# Mutating an antibody Fv against a HEPN domain-containing protein

The target is a HEPN domain-containing protein from Pseudomonadota.

Target sequence: MTPALEEAHRLLRLALRDQDTFDLLRPLPKASVAALGFHAQQAIEKALKAVCVRRSMEVRRTHDLAALAHALLEDGVALPVSVDEFRTLNPFAVEYRYDDEIASSMTREDLDGLLSPVLSWAKQQLES

Starting binder, an antibody Fv with a heavy chain (HC) and a light chain (LC), each numbered sequentially: VH: QVQLQQSAAELARPGASVKMSCKASGYTFTDFEIHWIKQRPGQGLEWIGYIDAQNGEIEYNQKFRDKTTLTADKSSSTAYMQLSSLTSEDSAVYYCARIDLEDGPFDYWGQGTLVTVSA VL: QAVVTQESALTTSPGETVTLTCRSSTGAVRTGHDMNWVQEKPDHLFTGLIGGTNNRVPGVPARFSGSLIGDKAALTITGAQTEDEAIYFCALVTFMYTVFGGGTKLTVL

A model of the two together, with the target as the first chain:
């Protein structure tokens, strides 16, 4: 396995750990949408970054999922969801400032609807 | 005033380990990453890696991954770098520098810690 | 990984405009890249000048500016001063790694 492929798989493992946390919290009535959204956003950010690394892309530092998605599109990569759908997760990226006040109408089902296909897509991208 | 104060110079023999510190003051330590940079004469600057002072996340330059251990202590606002299995190639000045978690520049640097391996 | 290349040395005079350049081996430096500029003064004093290719760090004198010129990142000092004599490093900053150039020694006579 090449060094780039090794690093991409490391990022994907970290993304999967955030997905595992999301899955543990999801059935709990007391788990907030903010907590679920944070882990979904973190998982997706790491998954997008894993694909960027697999492709040897020189992407700047960012937590903006739409920016990562645009970079992948410019590199010719087909995305599993739209850039606008990635953008809906950006509010959750600021968890260290806002613990439980997120301006979002997303449900936990909406969050899983993005998380599952993106993680599946990332796995496929690392295998190709 | 923002300041990154690094620990004193180290003299070590080949095969040993050294651990150096970078004590932050004048800002909120957990709002920044601490990056480590190696400078050898004639070799320029090499990026070693960083640690996120808030959550402890770490990235390494692959060249240094098996050589380097990064840690941070929030309570003392101090970041640490340990170099293991020292060789003469590790003789250099090592700097810490900060980057804002919001994708800021390398704005403030420590004064450097000289590591000398041999003799 | 990219190799970042800079002029080894440049000489200027007080009041003159000087431009330092920074090239990446992987291709043209574009708006999607993040190039930093850092100053090393003689007593191993490092300070950041520019981040995000063209954003001046707060407190850095206005005579320092960052830009893209052709395929390169550039640091321009408009009206150089004797205190600007230093070594200037550029760095390509990505979410995975940072690569520094070899540094440009600027002499101000």
């Amino acid at each position: 396995m090449t060094p780039a492929l090794e690093e991409a798989h490391r990022l994907l493992r970290l993304a999967l750990r955030d997905q595992d946390t999301f899955d543990l919290l999801r059935p709990l009535p007391k788990a907030s949408v903010a907590a679920l959204g944070f882990h979904a956003q973190q998982a997706i950010e790491k998954a997008l970054k894993a694909v960027c690394v697999r492709r040897s892309m020189e992407v700047r530092r960012t937590h903006d999922l739409a920016a990562l998605a645009h970079a992948l599109l410019e590199d010719g990569v087909a995305l599993p969801v739209s850039v606008d759908e990635f953008r809906t997760l950006n509010p959750f990226a600021v968890e260290y400032r806002y613990d439980d006040e997120i301006a979002s109408s997303m449900t936990r089902e909406d969050l899983d609807g993005l998380l599952s296909p993106v993680l599946s897509w990332a796995k496929q991208q690392l295998e190709s | 005033q923002v300041q990154l104060q690094q620990s004193a110079a180290e003299l070590a023999r080949p095969g040993a380990s050294v651990k150096m510190s970078c004590k932050a003051s004048g800002y909120t330590f957990t709002d920044f990453e601490i990056h480590w940079i190696k400078q050898r004469p004639g070799q320029g600057l090499e990026w070693i890696g960083y640690i996120d002072a808030q959550n402890g996340e770490i990235e390494y330059n692959q060249k240094f991954r098996d050589k380097t251990t990064l840690t941070a202590d929030k309570s003392s606002s101090t970041a640490y770098m340990q170099l293991s299995s020292l060789t003469s190639e590790d003789s250099a000045v090592y700097y810490c520098a900060r980057i804002d978690l919001e994708d800021g520049p390398f704005d403030y640097w420590g004064q450097g810690t000289l590591v000398t391996v041999s003799a | 990984q990219a190799v970042v290349t800079q002029e080894s040395a440049l000489t200027t005079s007080p009041g003159e405009t000087v431009t330092l350049t920074c090239r990446s081996s992987t291709g043209a430096v574009r708006t999607g890249h993040d190039m930093n500029w850092v100053q090393e003064k003689p007593d191993h004093l490092f300070t950041g000048l520019i981040g995000g290719t063209n954003n001046r760090v707060p407190g850095v004198p206005a005579r320092f500016s960052g830009s893209l010129i052709g395929d390169k990142a550039a640091l321009t000092i408009t009206g150089a001063q004797t205190e600007d004599e230093a070594i200037y490093f550029c760095a390509l900053v990505t979410f995975m790694y940072t690569v520094f150039g070899g540094g440009t020694k600027l002499t101000v006579l």

Every structure and every effect on binding below was computed by modelling and scoring the interface; none was measured in an experiment.

## 1. HC Asp103Ser, LC Phe95Val and LC Tyr97Val

The affinity of the HC Asp103Ser, LC Phe95Val, LC Tyr97Val variant, set against the starting design, was predicted to come out far behind, so none of the three mutations was kept. In the starting design, LC Phe95 in CDR-L3 packed against target Leu11, Lys49, Val53, Val59 and Arg61, and its backbone paired with that of target Val59. LC Tyr97, in the same loop, made only marginal contact with target Glu58, as did HC Asp103 in CDR-H3 with target Arg61. The model found no reliable placement for the mutant, so its new contacts cannot be read. One possible factor is charge: Asp103 was negative and lay near a positive arginine, while Ser is neutral. The three changes came together, however, and none can be singled out.

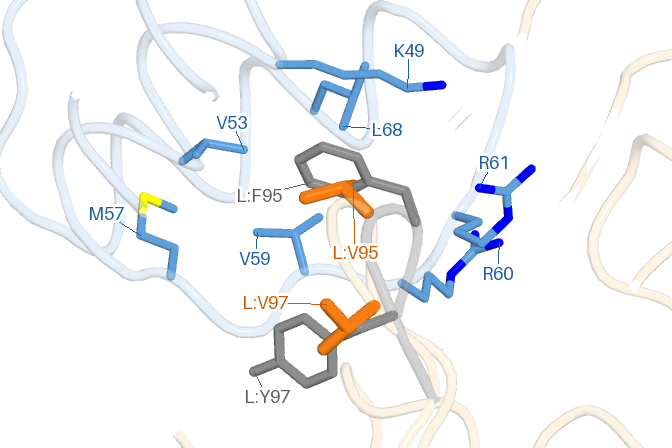
LC Phe95Val and LC Tyr97Val, with the old side chains in gray and the new ones in orange, near target Lys49, Val53, Val59 and Arg60 in blue. The close-ups each come from a single predicted structure, whose polar contacts are dashed; some don't hold up in repeat predictions, and the text doesn't count them.

## 2. HC Leu101Gln and HC Glu102Leu

HC Leu101Gln with HC Glu102Leu — predicted call: no difference. The starting design remained the reference. Both residues sit in CDR-H3. Leu101 had only grazed target His63, whereas the backbone of Gln101 hydrogen-bonded to that histidine. Glu102 had no lasting contact with the target, whereas Leu102 packed against target Val94 and Arg97. A nonpolar side chain is a reasonable neighbor for Val94, yet the added contacts brought no predicted gain, and the model does not show why.

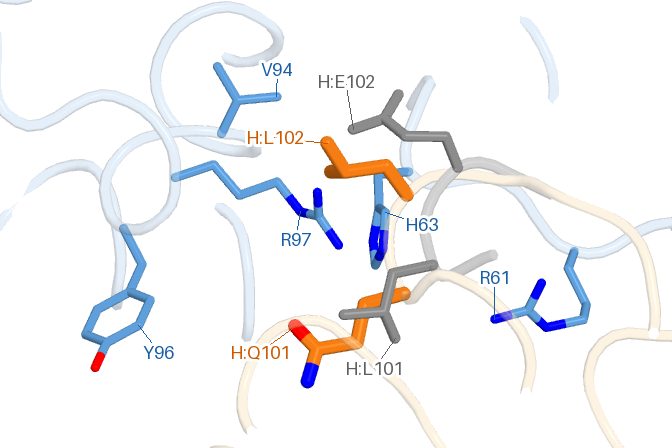
HC Leu101Gln and HC Glu102Leu near target His63, Val94 and Arg97.

## 3. HC Glu59Asp, HC Glu102Phe and LC Thr26Pro

The model suggested that HC Glu59Asp, HC Glu102Phe and LC Thr26Pro together left affinity for the target lower than before, and the mutant was dropped. HC Glu59, in CDR-H2, formed a salt bridge with target Arg10 while lying uncomfortably close to the like charge of target Glu7; Asp59 kept both features. In CDR-H3, Phe102 packed against target Val94, where Glu102 had held nothing steadily, and the backbone of HC Leu101 gained a hydrogen bond to target His63. The clear loss was in CDR-L1. Thr26 had hydrogen-bonded to target Glu58 and packed against it, and Pro26 did neither. Because proline has no hydroxyl group to offer the glutamate, this is a likely contributor, though the mutant does not isolate it.

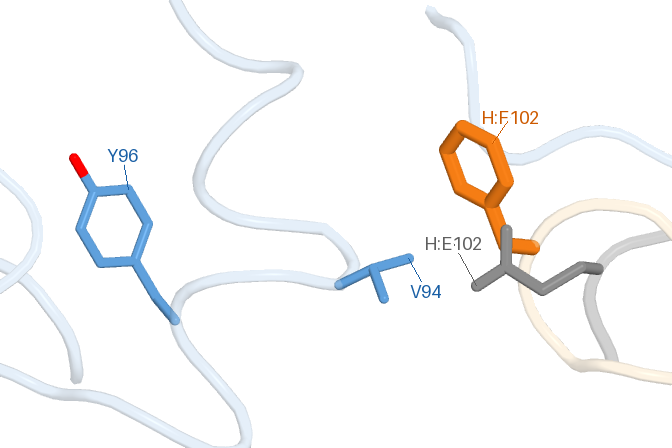
HC Glu102Phe near target Val94 and Tyr96.

## 4. HC Glu102Arg, HC Asp103Asn, LC Gly32Pro and LC Leu92Trp

For the binder carrying HC Glu102Arg, HC Asp103Asn, LC Gly32Pro and LC Leu92Trp, the association with the target was predicted to be strongly disfavored relative to the best design so far, still the starting one. Before the change, HC Glu102 made no steady contact and HC Asp103 brushed target Arg61. On the light chain, Gly32 in CDR-L1 touched target Arg60 lightly, and Leu92 in CDR-L3 packed against target Glu58. The mutant had no dependable modelled position, so what replaced these contacts is unknown. Charge offers one possible reason: the two CDR-H3 mutations removed two negative charges and added a positive one near target Arg61. The light-chain changes could matter just as much.

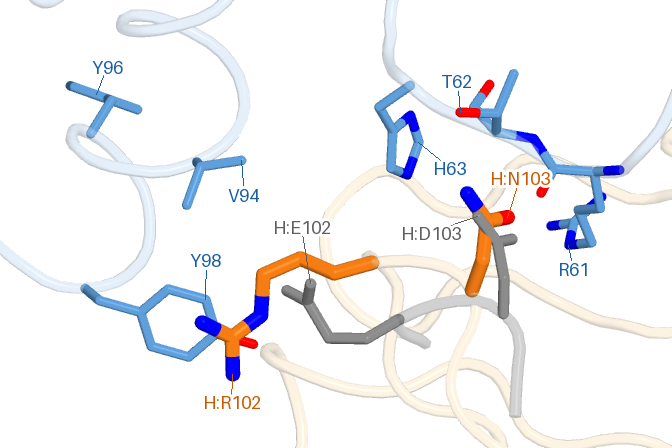
HC Glu102Arg and HC Asp103Asn near target Arg61, His63 and Val94.

## 5. LC Thr94Tyr and LC Met96Tyr

Binding of this binder to the target, given LC Thr94Tyr and LC Met96Tyr, was predicted to drop sharply, and the starting design stayed in place. Both residues belong to CDR-L3. Thr94 had packed against target Glu58 and Met96 against target Glu7. Once again the model could not settle on a trustworthy arrangement. Tyrosine is larger than either original residue, so crowding is a plausible cause, but the two substitutions were not tested separately.

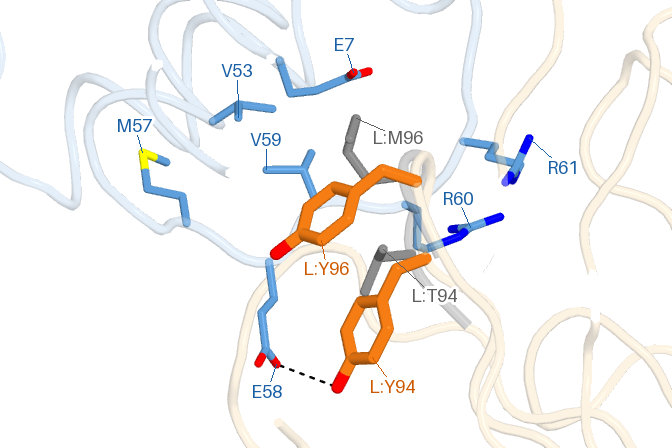
LC Thr94Tyr and LC Met96Tyr near target Glu7, Val53, Glu58 and Val59.

## 6. HC Leu101Gly and HC Glu102Phe

The affinity of the HC Leu101Gly, HC Glu102Phe variant, set against the best design so far, was predicted to come out behind, and neither mutation was adopted. In CDR-H3, Leu101 had touched target His63 only lightly, while the backbone of Gly101 hydrogen-bonded to it. Phe102 packed against target His63 and Val94, where Glu102 had no stable partner. These contacts look richer than the old ones, so they do not explain the poorer prediction.

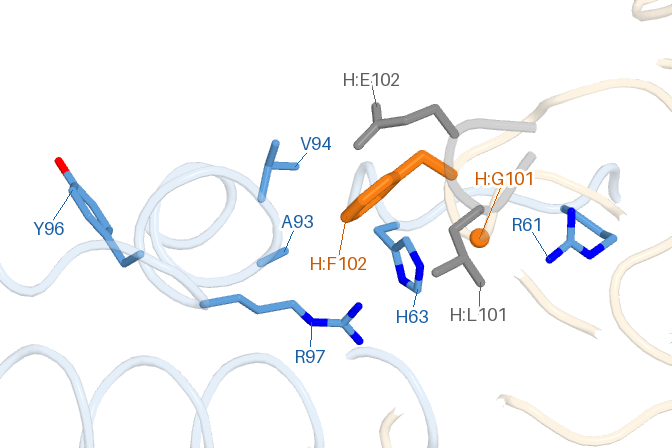
HC Leu101Gly and HC Glu102Phe near target His63, Ala93 and Val94.

## 7. HC Glu102Phe and LC Phe95Ile

HC Glu102Phe with LC Phe95Ile — predicted call: better. Both mutations were carried forward in a new best design. HC Phe102 now packed against target His63, Asp64, Ala93 and Val94, and its backbone hydrogen-bonded to target Arg60. LC Ile95 gave up Leu11 but reached target Cys52, kept its packing on Lys49, Val53, Val59 and Arg61, and preserved the backbone pairing with Val59. Its backbone also gained a hydrogen bond to Arg61.

The whole binder shifted on the target, which brought HC Tyr50 against target Arg61, HC Gln54 against target Phe38, and HC Asn55 into a hydrogen bond with target Gln42. A nonpolar aromatic ring probably suits Ala93 and Val94 better than a charged glutamate does. Still, Phe102 had already appeared in two weaker mutants, so the gain cannot be assigned to it alone.

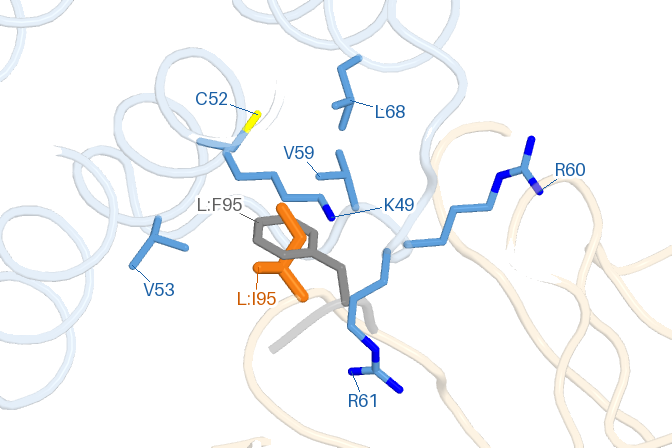
LC Phe95Ile near target Lys49, Cys52, Val53 and Val59.

## 8. HC Asp31Asn, HC Asn55Arg, HC Leu101Gly and LC Met96Thr

The model suggested that HC Asp31Asn, HC Asn55Arg, HC Leu101Gly and LC Met96Thr left affinity for the target higher than before, and all four joined the best design so far. The richest new contacts were at HC 55 in CDR-H2. Asn55 had a single hydrogen bond to target Gln42. Arg55 formed a salt bridge with target Glu45, hydrogen-bonded to Gln41 and to the backbone of Ala93, and packed against Gln42 and His63.

The other positions mostly gave something up. HC Asn31, in CDR-H1, lost the salt bridge that Asp31 had made with target Arg97. HC Gly101 lost the leucine's packing on target His63 but kept the backbone pairing there. LC Thr96 let go of target Ala4 while still packing against Glu7 and Val53, and LC Ile95 lost its backbone bond to Arg61. The positive charge of Arg55 facing Glu45 is a likely source of the gain, although the four changes were made together.

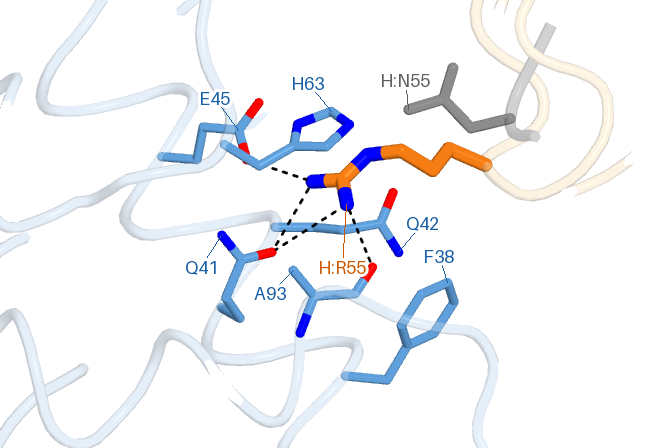
HC Asn55Arg near target Gln41, Gln42, Glu45 and Ala93.

## 9. HC Arg55Tyr, HC Gly101Ser, LC His33Ser and LC Thr94Gln

For the binder carrying HC Arg55Tyr, HC Gly101Ser, LC His33Ser and LC Thr94Gln, the association with the target was predicted to be strongly disfavored relative to the best design so far, which was left unchanged. HC Tyr55 packed against target Phe38, Gln42, His63 and Ala93 and kept the hydrogen bond to the backbone of Ala93, but it lost target Gln41 and Glu45. HC Ser101 no longer held the backbone pairing with target His63. In CDR-L1, LC Ser33 lost the hydrogen bond that His33 had made to target Glu58.

LC Gln94 did gain contacts with target Glu58, Val59 and Arg61, and LC Ser24 gained a hydrogen bond to Glu58. Elsewhere, HC Glu57 lost its salt bridge with target Lys46. Tyrosine carries no positive charge to satisfy Glu45, which may be part of the problem.

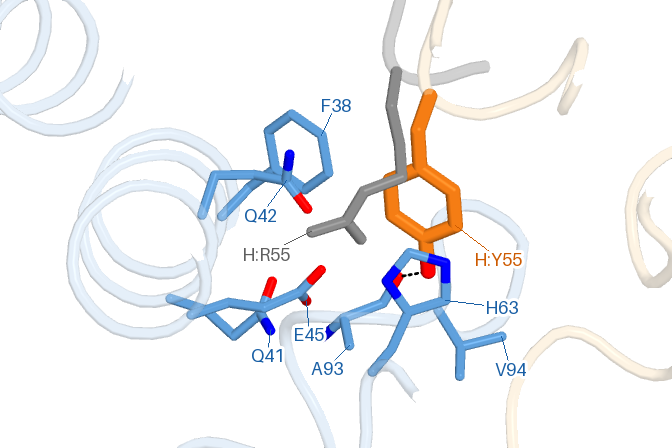
HC Arg55Tyr near target Phe38, Gln41, Glu45 and Ala93.

## 10. HC Asp52Asn, HC Gln54Gly and LC Gly32Ser

Binding of this binder to the target, given HC Asp52Asn, HC Gln54Gly and LC Gly32Ser, was predicted to drop, and the three mutations were set aside. In CDR-H2, residue 52 grazed target His63 both before and after. Gln54 had packed against target Glu95, while Gly54 had only slight contact with Phe38 and Arg97. In CDR-L1, Ser32 gained a backbone pairing with target Arg60. The salt bridge between HC Glu57 and target Lys46 disappeared. These mixed changes do not show which mutation did the harm.

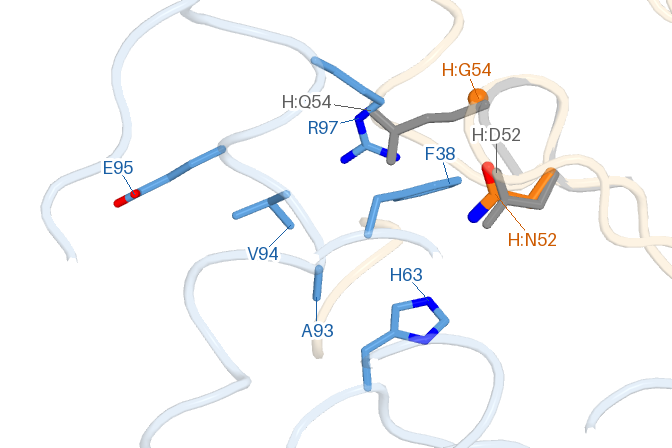
HC Asp52Asn and HC Gln54Gly near target Phe38, His63, Glu95 and Arg97.

## 11. HC Gln54Gly, HC Pro105Met and LC Val29Ile

The affinity of the HC Gln54Gly, HC Pro105Met, LC Val29Ile variant, set against the best design so far, was predicted to come out ahead, and all three mutations were carried forward. Gly54 again gave up the packing on target Glu95. HC 105 in CDR-H3 and LC 29 in CDR-L1 had no steady target contact before or after. The backbone of HC Phe102 gained a hydrogen bond to target Arg60, but the salt bridges from HC Glu57 to Lys46 and from HC Asp103 to Arg60 were lost. The contacts therefore do not account for the gain. Comparison with the previous mutant shows only that Gly54 can be tolerated in the right company.

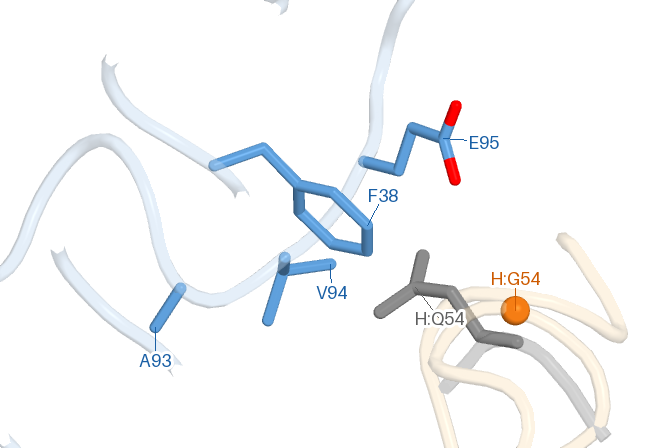
HC Gln54Gly near target Phe38, Val94 and Glu95.

## 12. HC Gly104Ser and LC Val93Leu

HC Gly104Ser with LC Val93Leu — predicted call: no difference. The best design so far stood. In CDR-H3, the side chain of Ser104 formed a hydrogen bond to the backbone of target Arg61, where Gly104 had made no steady contact. The backbone bond from HC Phe102 to target Arg60 was lost, so the two changes may roughly cancel. In CDR-L3, Leu93 touched target Val59, Arg60 and Arg61 as lightly as Val93 had.

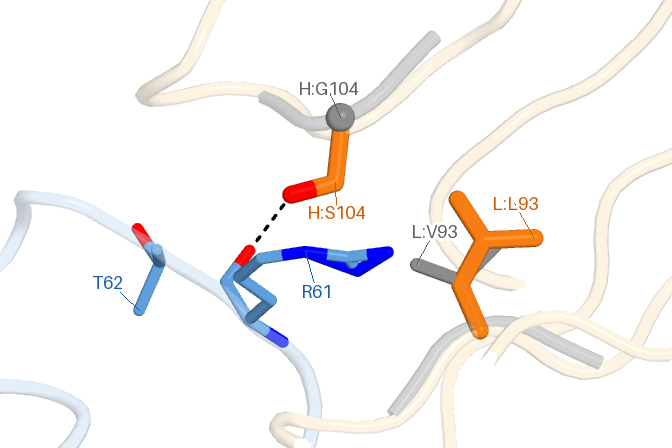
HC Gly104Ser and LC Val93Leu near target Arg61 and Thr62.

## 13. HC Thr30Ala, HC Arg55Thr and LC Val93Ile

The model suggested that HC Thr30Ala, HC Arg55Thr and LC Val93Ile left affinity for the target lower than before, and the mutant was not kept. HC Thr55 packed only against target Phe38, losing the arginine's links to Gln41, Gln42, Glu45, His63 and Ala93. HC Ala30, in CDR-H1, gained a backbone hydrogen bond to target Arg97 and packing on Tyr98, while LC Ile93 changed little. Threonine is short and uncharged, so it cannot replace the salt bridge to Glu45; that is the likeliest weakness here.

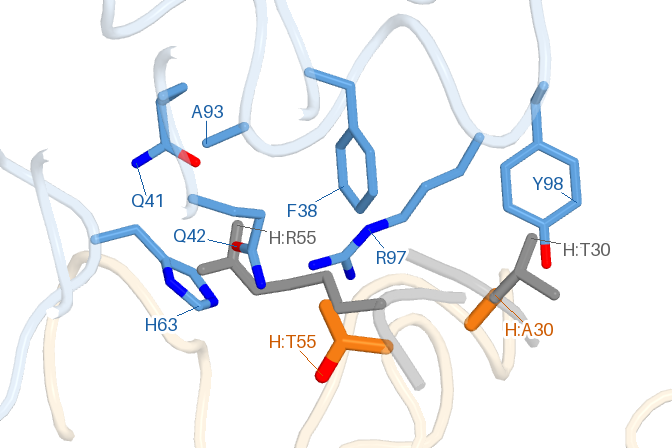
HC Thr30Ala and HC Arg55Thr near target Phe38, Gln41, Gln42 and Tyr98.

## 14. HC Tyr50Leu, HC Arg55Thr, HC Gly101Tyr and HC Asp103Asn

For the binder carrying HC Tyr50Leu, HC Arg55Thr, HC Gly101Tyr and HC Asp103Asn, the association with the target was predicted to be strongly disfavored relative to the best design so far, which again remained. Thr55 kept only target Phe38, as in the previous mutant. Tyr101 packed against target His63 but lost the backbone pairing there. Leu50, in CDR-H2, still packed against target Arg61, and Asn103 lost a marginal contact with Arg60. HC His35 also lost its hydrogen bond to Arg61, and HC Phe102 lost its packing on Ala93. Losing the charge of Arg55 probably contributed, but four mutations share the result.

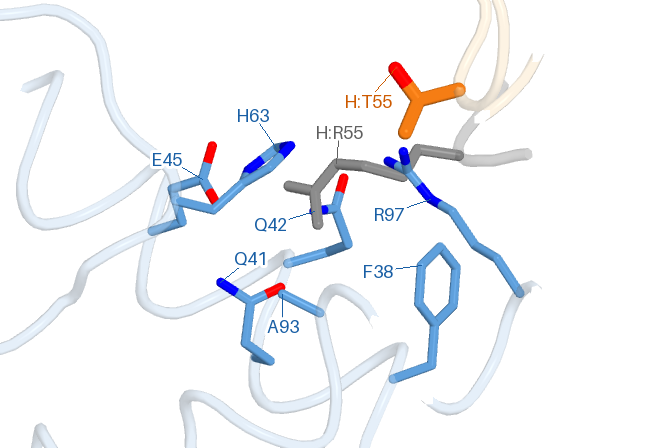
HC Arg55Thr near target Phe38, Gln42, Glu45 and Ala93.

## 15. HC Asn31Leu, HC Arg55Leu, HC Gly101Tyr and LC Ile95Asp

Binding of this binder to the target, given HC Asn31Leu, HC Arg55Leu, HC Gly101Tyr and LC Ile95Asp, was predicted to drop sharply, and the mutations were discarded. HC Asn31 had packed against target Val94 and Tyr96, Arg55 had held its full set of contacts, and Gly101 had paired with the backbone of target His63. LC Ile95 had packed against target Lys49, Cys52, Val53 and Val59. The model gave no trustworthy placement for the mutant. A charged aspartate is probably a poor neighbor for Cys52, Val53 and Val59, but its effect was not isolated.

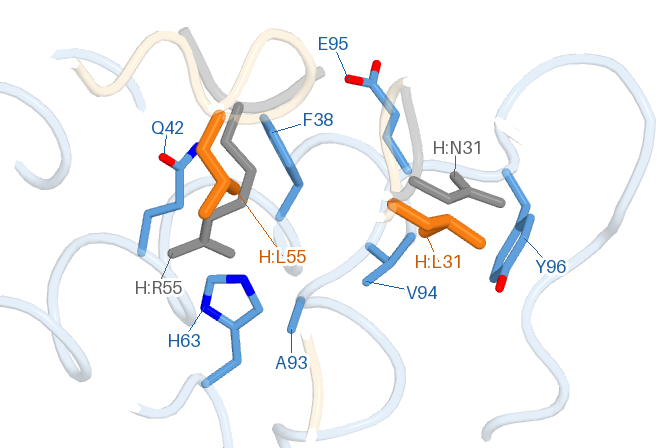
HC Asn31Leu and HC Arg55Leu, laid onto the earlier design's pose, near target Phe38, Gln42, Val94 and Tyr96.

## The final design

The overall best was the eleventh mutant, predicted to bind far better than the starting design. It carries HC Asp31Asn, Gln54Gly, Asn55Arg, Leu101Gly, Glu102Phe and Pro105Met, with LC Val29Ile, Phe95Ile and Met96Thr.

Final binder sequence: VH: QVQLQQSAAELARPGASVKMSCKASGYTFTNFEIHWIKQRPGQGLEWIGYIDAGRGEIEYNQKFRDKTTLTADKSSSTAYMQLSSLTSEDSAVYYCARIDGFDGMFDYWGQGTLVTVSA VL: QAVVTQESALTTSPGETVTLTCRSSTGAIRTGHDMNWVQEKPDHLFTGLIGGTNNRVPGVPARFSGSLIGDKAALTITGAQTEDEAIYFCALVTITYTVFGGGTKLTVL

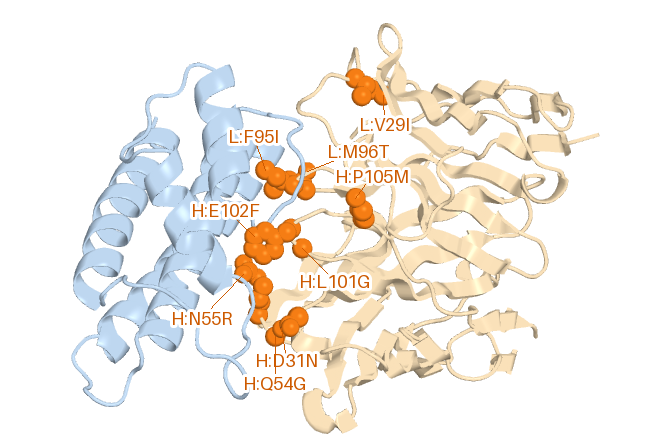
The whole final complex, with the target in pale blue, the binder in pale orange, and the side chains that differ from the start as orange spheres.

## What this target wants from a binder

The predictions favor a long, positively charged side chain at HC 55, where arginine can reach target Glu45, Gln41 and the backbone of Ala93. Tyrosine, threonine and leucine there all appeared in weaker mutants, though never alone. At HC 102, they favor an aromatic residue against target His63 and Ala93, but Phe102 helped only alongside other changes. Glycine at HC 101 keeps the backbone pairing with target His63; serine and tyrosine lost it or had no reliable pose.

On the light chain, position 95 calls for a nonpolar side chain that fits among target Lys49, Cys52, Val53 and Val59. Isoleucine is the best supported choice, while valine and aspartate both occurred in much weaker combinations. Threonine suits position 96 beside Glu7 and Val53, and tyrosine there is a risk. Thr26 and His33 are worth keeping for their hydrogen bonds to target Glu58.

Negative charge also has a place near the target's arginines: HC Glu33 pairs with Arg61, and HC Glu59 with Arg10. Replacing HC Asp103 with a neutral residue coincided with a large predicted loss each time, always in company with other mutations. It is therefore sensible to avoid removing these acids, and to test any change at these positions singly before trusting the lesson.